A tryptophan, the only one in the binding site, lay among the helices, strands and loops that a DUF1330 domain-containing protein from Pseudomonadota presented to a 91-residue minibinder. All structures and effects described here were predicted by computation, and none was tested experimentally.

Target sequence: MSAYVIMFRDSTHDPEGLKTYAELALRAPSAKIELVASSKLGRHRVLEGDTIEAAVILRFPEWEDALEWYESPEYQAARKHRLASGTFRAVLIEGMPAGAGE

Starting binder: MSLKEKIRKLKSYLMAQKIIEDYSPYVDDYEEGLFLIQILRKVLAEYEGKLNEVEAMKEATKKLKSMGKFPDLVKKFEKIEEKVKENHHHQ

The predicted pose of the binder on its target:
């Protein structure tokens, strides 16, 4: 079953730190990531609750693929810069089955 | 999927990732880099991985431009394409 990482950036206090994050995160194994939505590359509208700066949805073929990426040494090294540079929320969600009776 | 096809897709991914890593200063953030890698992989898959880096960047720029939505990213791909050309004769 597909799995999805939904990540919100609520605020940024160190834009340079986010650039360092991007450079390091692109070195992480990304063969199985699909960027399915990006508020920065597209748009967003807050329908309820507090404002956000950005949101993304990443899709992975399997739950374990998402964990392998997130827990990889390369991504974890990048993640330290992300967390030092702003406020984020992230969740991994299992997708619905692609069809009954697979 | 055959082993041959799995190997070809991995090689296409590694080429796409390498291009973006080498030219990451022209990429503003992680989302932008992931999207550019995704486009490069799509192009390389369409040509069965038979493109070199210069050809792949040219086709990826064309594909991104054809979407009609990302003019700033098109400029970045065009700049990356120029840099890849400059480095190609050294390889």
């Amino acid at each position: 079953m597909s799995a999805y990482v939904i990540m919100f950036r609520d605020s940024t206090h160190d834009p340079e730190g986010l650039k360092t994050y991007a450079e390091l995160a692109l070195r992480a194994p990304s063969a199985k990531i699909e960027l399915v939505a990006s508020s920065k590359l597209g748009r967003h509208r807050v329908l309820e609750g507090d404002t956000i700066e950005a949101a993304v949805i990443l899709r992975f073929p399997e739950w374990e693929d998402a964990l392998e990426w997130y827990e990889s040494p390369e991504y974890q090294a990048a993640r330290k810069h992300r967390l030092a540079s702003g406020t984020f929320r992230a969740v991994l969600i299992e997708g619905m089955p692609a069809g009954a009776g697979e | 999927m055959s082993l041959k096809e799995k190997i070809r897709k991995l090689k296409s991914y590694l080429m796409a990732q390498k291009i973006i890593e080498d030219y990451s200063p022209y990429v503003d953030d992680y989302e932008e880099g992931l999207f550019l890698i995704q486009i490069l992989r799509k192009v390389l898959a369409e040509y069965e991985g038979k493109l070199n880096e210069v050809e792949a960047m040219k086709e990826a720029t064309k594909k991104l431009k054809s979407m009609g939505k990302f003019p700033d990213l098109v400029k970045k791909f065009e700049k990356i394409e120029e840099k890849v050309k400059e480095n190609h004769h050294h390889q």

The binder met the target mainly through its first two helices. Each mutant was built on the working design, the best binder up to that point, and compared with it.

Once E31L was introduced, the design became a weaker binder in the prediction. Glu31, on the binder's second helix, had hydrogen-bonded to target Ser38 and rested against target Val56. Leucine kept the Val56 contact but could not form the hydrogen bond, which probably explained the loss.

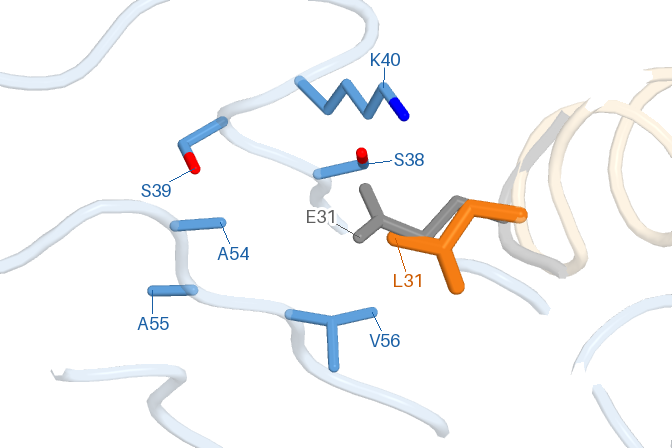
E31L, with the old side chain in gray, the new one in orange and target residues, including Ser38, Lys40 and Val56, in blue. In every panel, a dashed line is a polar contact in that particular model; the description keeps to bonds found in a majority of the models.

The Y13T/E31Q mutant was predicted to bind about as tightly as the working design and was not kept. Gln31 preserved the bond to target Ser38, suggesting that a neutral polar group could serve there. On the first helix, Thr13 still touched target Ala31 but lost tyrosine's bond to the target's Ser30 backbone. New bonds from binder Gln17 and Arg41 to Ser30 may have compensated.

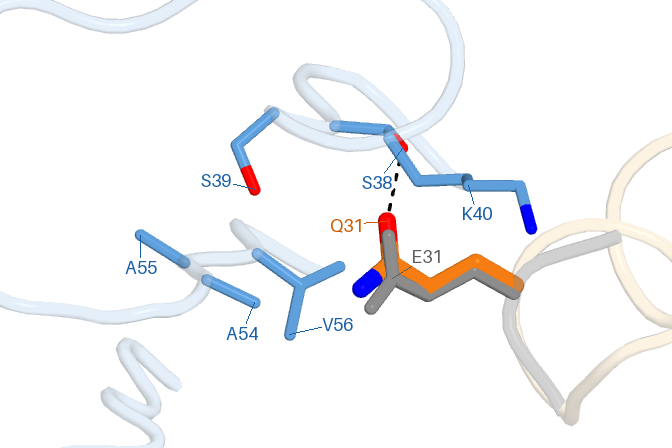
E31Q beside target Ser38, Lys40 and Val56.

In this binder, D29N boosted predicted binding and was carried forward. Asp29, in the loop between the helices, had formed a salt bridge with target Lys40. Asparagine stayed against the lysine without the charge, while binder Glu31 settled against target Leu35, Ser38 and Lys40. Removing a nearby negative charge may have helped the glutamate seat itself.

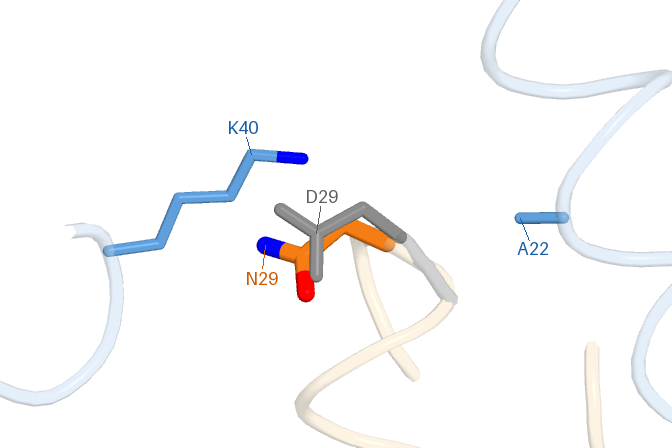
D29N with target Ala22 and Lys40.

For E31Y, the computed verdict was far worse. In the working design, Glu31 paired its bond to target Ser38 with a salt bridge to target Lys40. Tyrosine gave up both, bonding instead to target Tyr21 and lying against Val56 and Leu58. Binder Leu34 also left target Ile33, so the ring appeared to unsettle its neighbors.

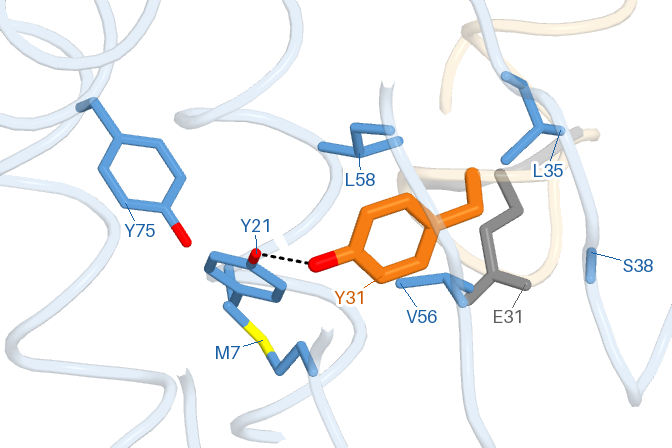
E31Y among target Tyr21, Ser38, Val56 and Leu58.

I20T/F70H was expected to improve binding, and both changes entered the working design. Thr20, on the first helix, touched target Leu26 as isoleucine had. In a binder loop, His70 retained phenylalanine's contact with target Leu41 and added a hydrogen bond to its backbone. A ring that could both pack and bond was a plausible source of the gain, although neither change was tried alone.

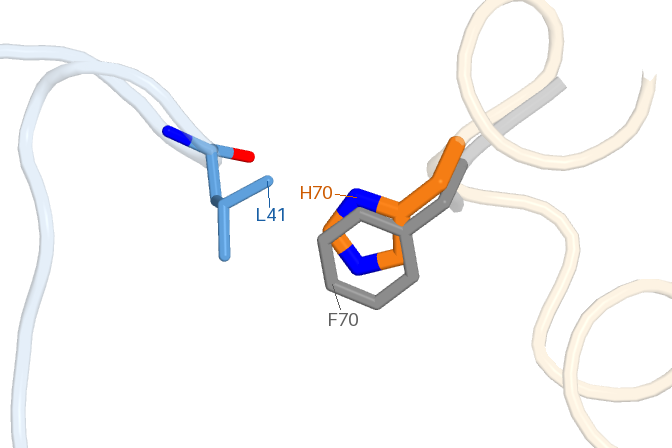
F70H next to target Leu41.

The N29P/R41Y mutant was classified as strongly reducing predicted affinity. Pro29 met target Ala22 instead of Lys40, and Tyr41, on the second helix, lost arginine's bond to the target's Ala31 backbone. The binder shifted, taking its Tyr13 away from target Ser30 and Ala31. Either a stiffened loop or the missing bond could have been responsible.

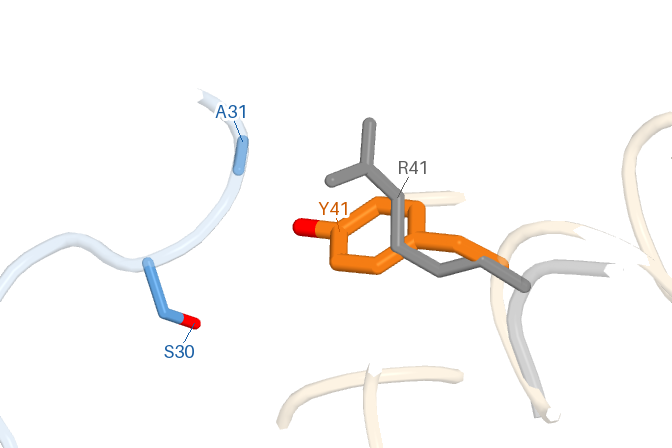
R41Y beside target Ser30 and Ala31.

With E31F/Q38Y in place, the design became a much weaker binder in the model. Phe31 kept only the contact with target Val56. Further along the second helix, Tyr38 traded glutamine's bond to the target's Leu35 backbone for packing against Leu35 and Leu41. Aromatic surface seemed a poor substitute for these polar interactions.

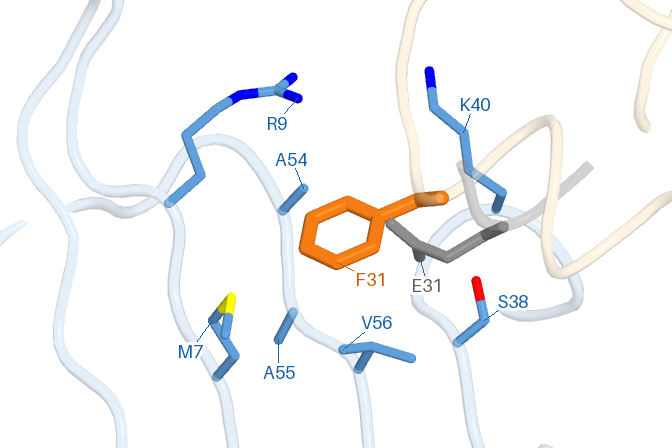
E31F near target Ser38, Lys40 and Val56.

The E31L/E32R complex was predicted to hold together far less tightly than that of the working design. Leu31 lost the links to target Ser38 and Lys40, while binder position 32 only grazed target Leu41 before and after. The binder also moved on the target. E31L had already been unfavorable in an earlier background, so the arginine's share was unclear.

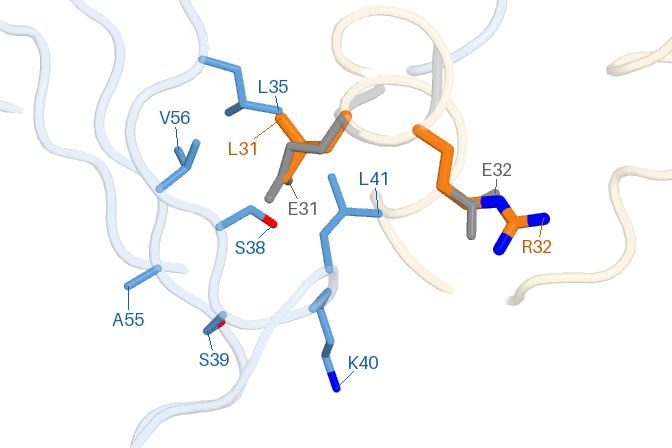
E31L/E32R with target Ser38, Lys40, Leu41 and Val56.

I37S/Q38Y reduced the design's modelled binding. Binder position 37 hardly reached target Ser30 with either side chain, but Tyr38 gave up the bond to the target's Leu35 backbone and found no lasting partner. That loss was a likely cause, though serine may also have supported the helix less well than isoleucine.

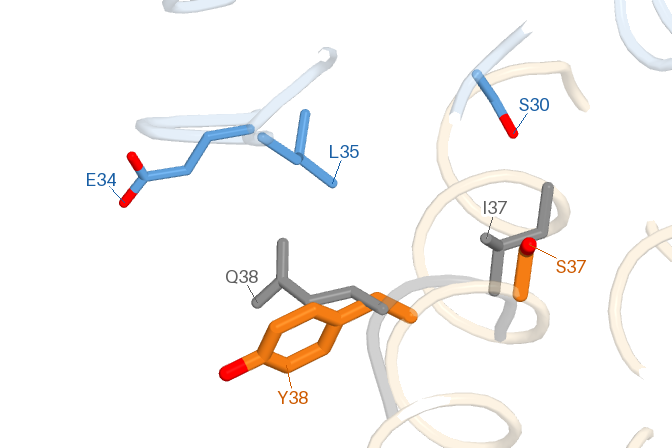
I37S/Q38Y near target Ser30, Glu34 and Leu35.

The prediction for Y30V/R41Y came out worse. Binder Tyr30, at the start of the second helix, had spread across target Tyr21, Ala22, Ala25, Leu26 and Trp69, hydrogen-bonding to the tryptophan. The smaller valine reached only Tyr21 and Ala22. Tyr41 lost arginine's hold on target Ala31, so both changes may have contributed.

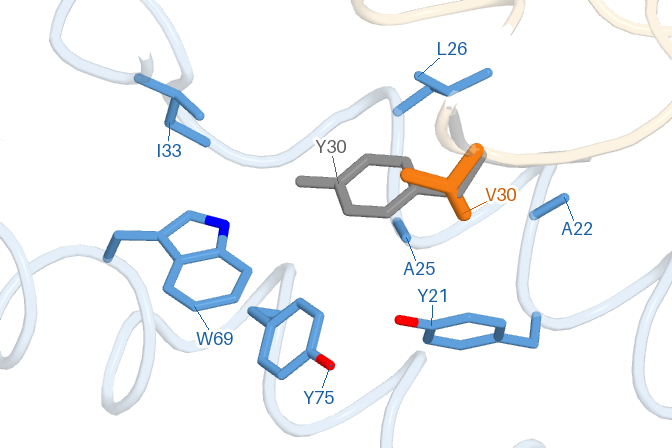
Y30V facing target Tyr21, Ala22, Leu26 and Trp69.

Y13L/E31A was expected to weaken binding. Leu13 stayed against target Ala31 but had no hydroxyl to offer the Ser30 backbone. The binder's new Ala31 touched only target Leu41, abandoning Ser38 and Lys40. Since losing Tyr13 had been tolerated in Y13T/E31Q, the missing glutamate was the likelier cause.

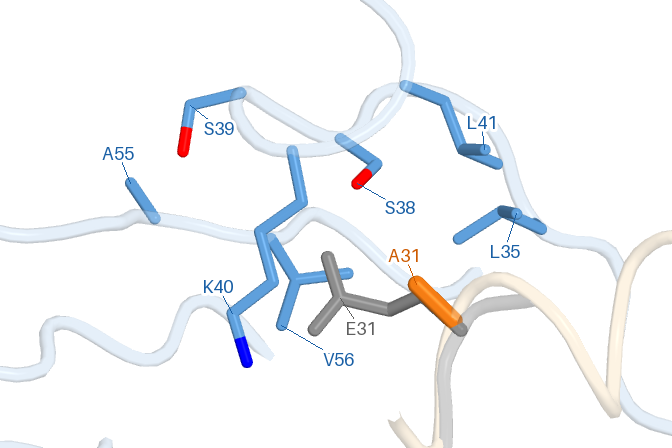
E31A with target Ser38, Lys40 and Leu41.

The model classed E31D/G33V as strongly affinity-reducing. Asp31 kept the charge and the bond to target Ser38 but, one carbon shorter, lost the Lys40 salt bridge and the contacts with Leu35 and Val56. Val33, on the second helix, pressed on target Leu26, which glycine had scarcely reached, and the first helix's contacts rearranged. Shortened reach and crowding were both plausible explanations.

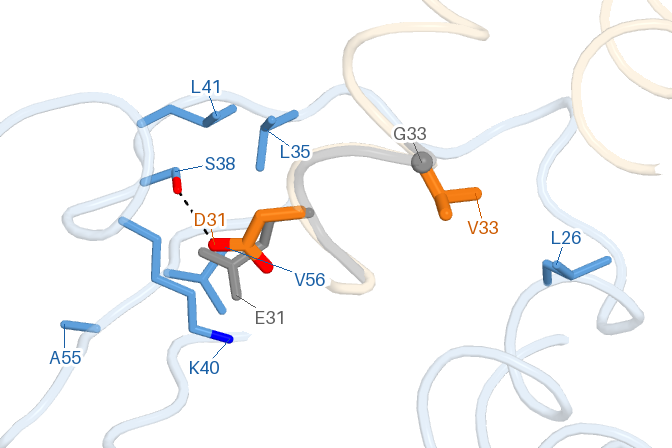
E31D/G33V among target Leu26, Ser38, Lys40 and Val56.

Once T20A/E21V was introduced, the design became a tighter binder in the prediction, and both changes were kept. Ala20 largely withdrew from target Leu26, while Val21 covered both Leu26 and Arg27, where glutamate had met only Arg27. Binder Gln17 regained a bond to the Leu26 backbone, and the backbone of binder Ser24 bonded to target Lys19. Together, the small nonpolar side chains may have let the first helix fit more closely.

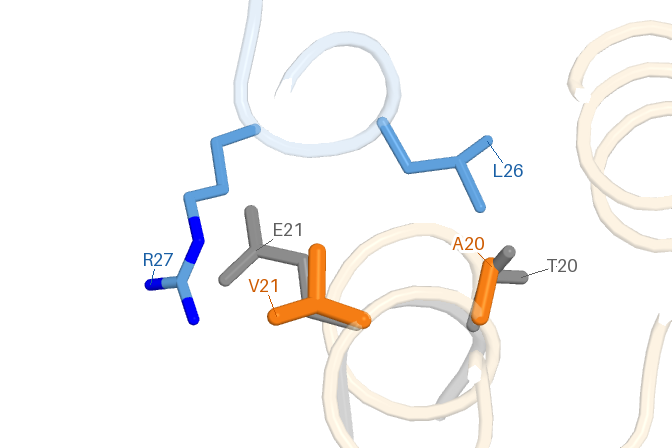
T20A/E21V beside target Leu26 and Arg27.

The L34E/R41L mutant was computed to bind less tightly than the working design. Leu34 had rested on target Ile33, whereas glutamate only brushed this largely nonpolar patch, where a charge was probably unwelcome. Leu41 could not replace arginine's bond to target Ala31, and binder Tyr30 lost its bond to target Trp69.

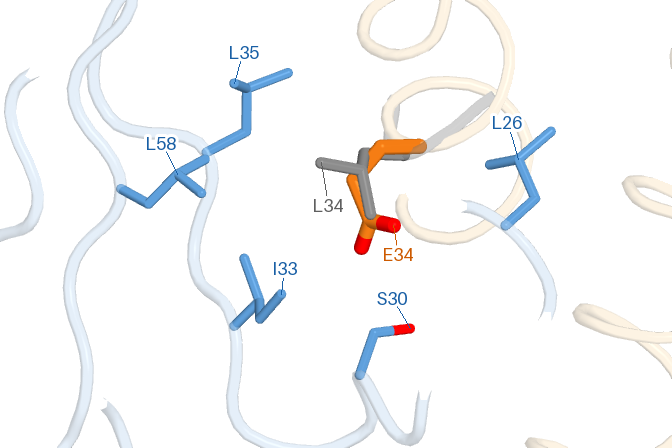
L34E near target Leu26, Ser30 and Ile33.

In this binder, G33W/L34M sharply reduced predicted binding. Trp33 lay across target Ala22, Glu23 and Leu26, and Met34 reached target Leu35 and Leu58 instead of Ile33. Despite that new packing, binder Gln17 and Ser24 lost their respective bonds to target Ala28 and Lys19. Bulk in place of glycine may have pushed the first helix aside, although methionine's effect was not isolated.

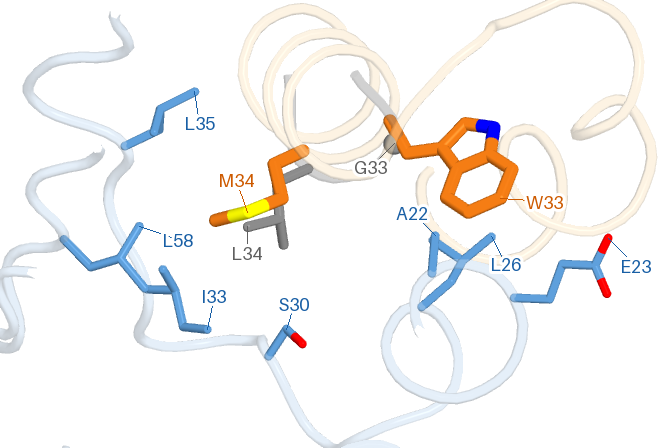
G33W/L34M with target Ala22, Glu23, Leu26, Ile33, Leu35 and Leu58.

For Y30M, the computed call was no real difference, and the tyrosine stayed. Methionine kept only the contact with target Ala25 and lost the bond to Trp69, while binder Glu31 lost its bond to target Ser38. Binder Glu31 and Leu34 gained contacts with target Leu41 and Leu26, respectively, but these did not readily explain why the losses cost so little.

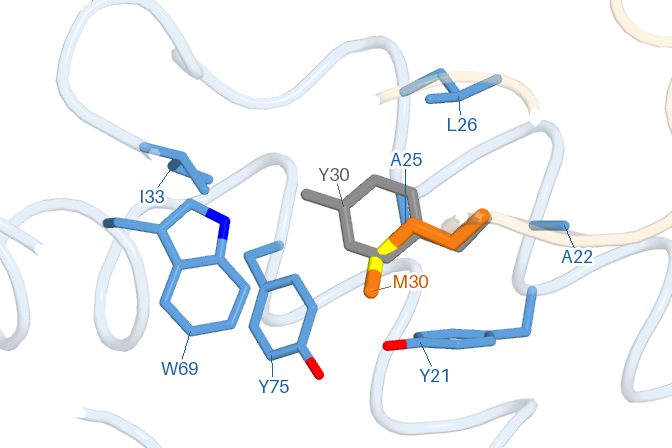
Y30M facing target Tyr21, Ala25 and Trp69.

The best design overall was therefore the one obtained with T20A/E21V. It differed from the start by I20A/E21V/D29N/F70H and was predicted to bind far better.

Final binder: MSLKEKIRKLKSYLMAQKIAVDYSPYVDNYEEGLFLIQILRKVLAEYEGKLNEVEAMKEATKKLKSMGKHPDLVKKFEKIEEKVKENHHHQ

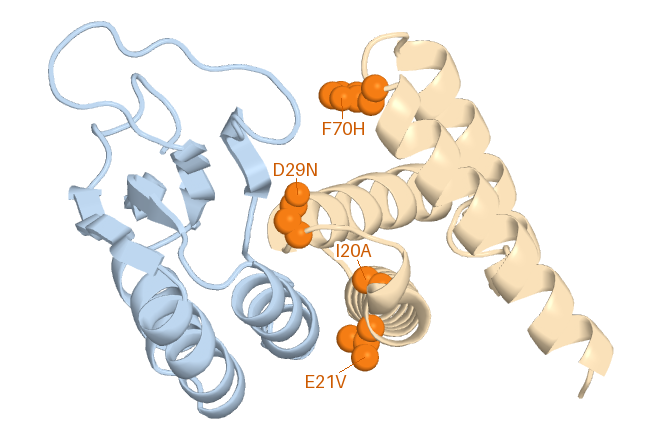
The whole final complex, with the target in pale blue, the binder in pale orange and the I20A/E21V/D29N/F70H side chains as orange spheres.

Against this target, the predictions most clearly favored a long polar side chain at binder position 31, able to bond to target Ser38 while reaching Val56. Glutamate could also pair with target Lys40, and glutamine was tolerated in an early double change. Nearby, at binder position 29, neutral asparagine was preferred to aspartate.

The favored designs also offered hydrogen bonds to the target's exposed backbone through binder Tyr13, Gln17, Gln38, Arg41 and His70, though their individual worth was not isolated. Nonpolar packing came from binder Val21, beside a small Ala20, against target Leu26 and Arg27, and from binder Leu34 and Phe35 against target Ile33, Leu35 and Leu41. Binder position 30 accepted either tyrosine or methionine.

The predictions argued against nonpolar or aromatic residues at binder position 31. On the less direct evidence of paired changes, they also disfavored a shortened side chain there, proline at 29, bulk in place of Gly33, a negative charge at 34, and replacements for Gln38 or Arg41 that left the target's backbone without its partners.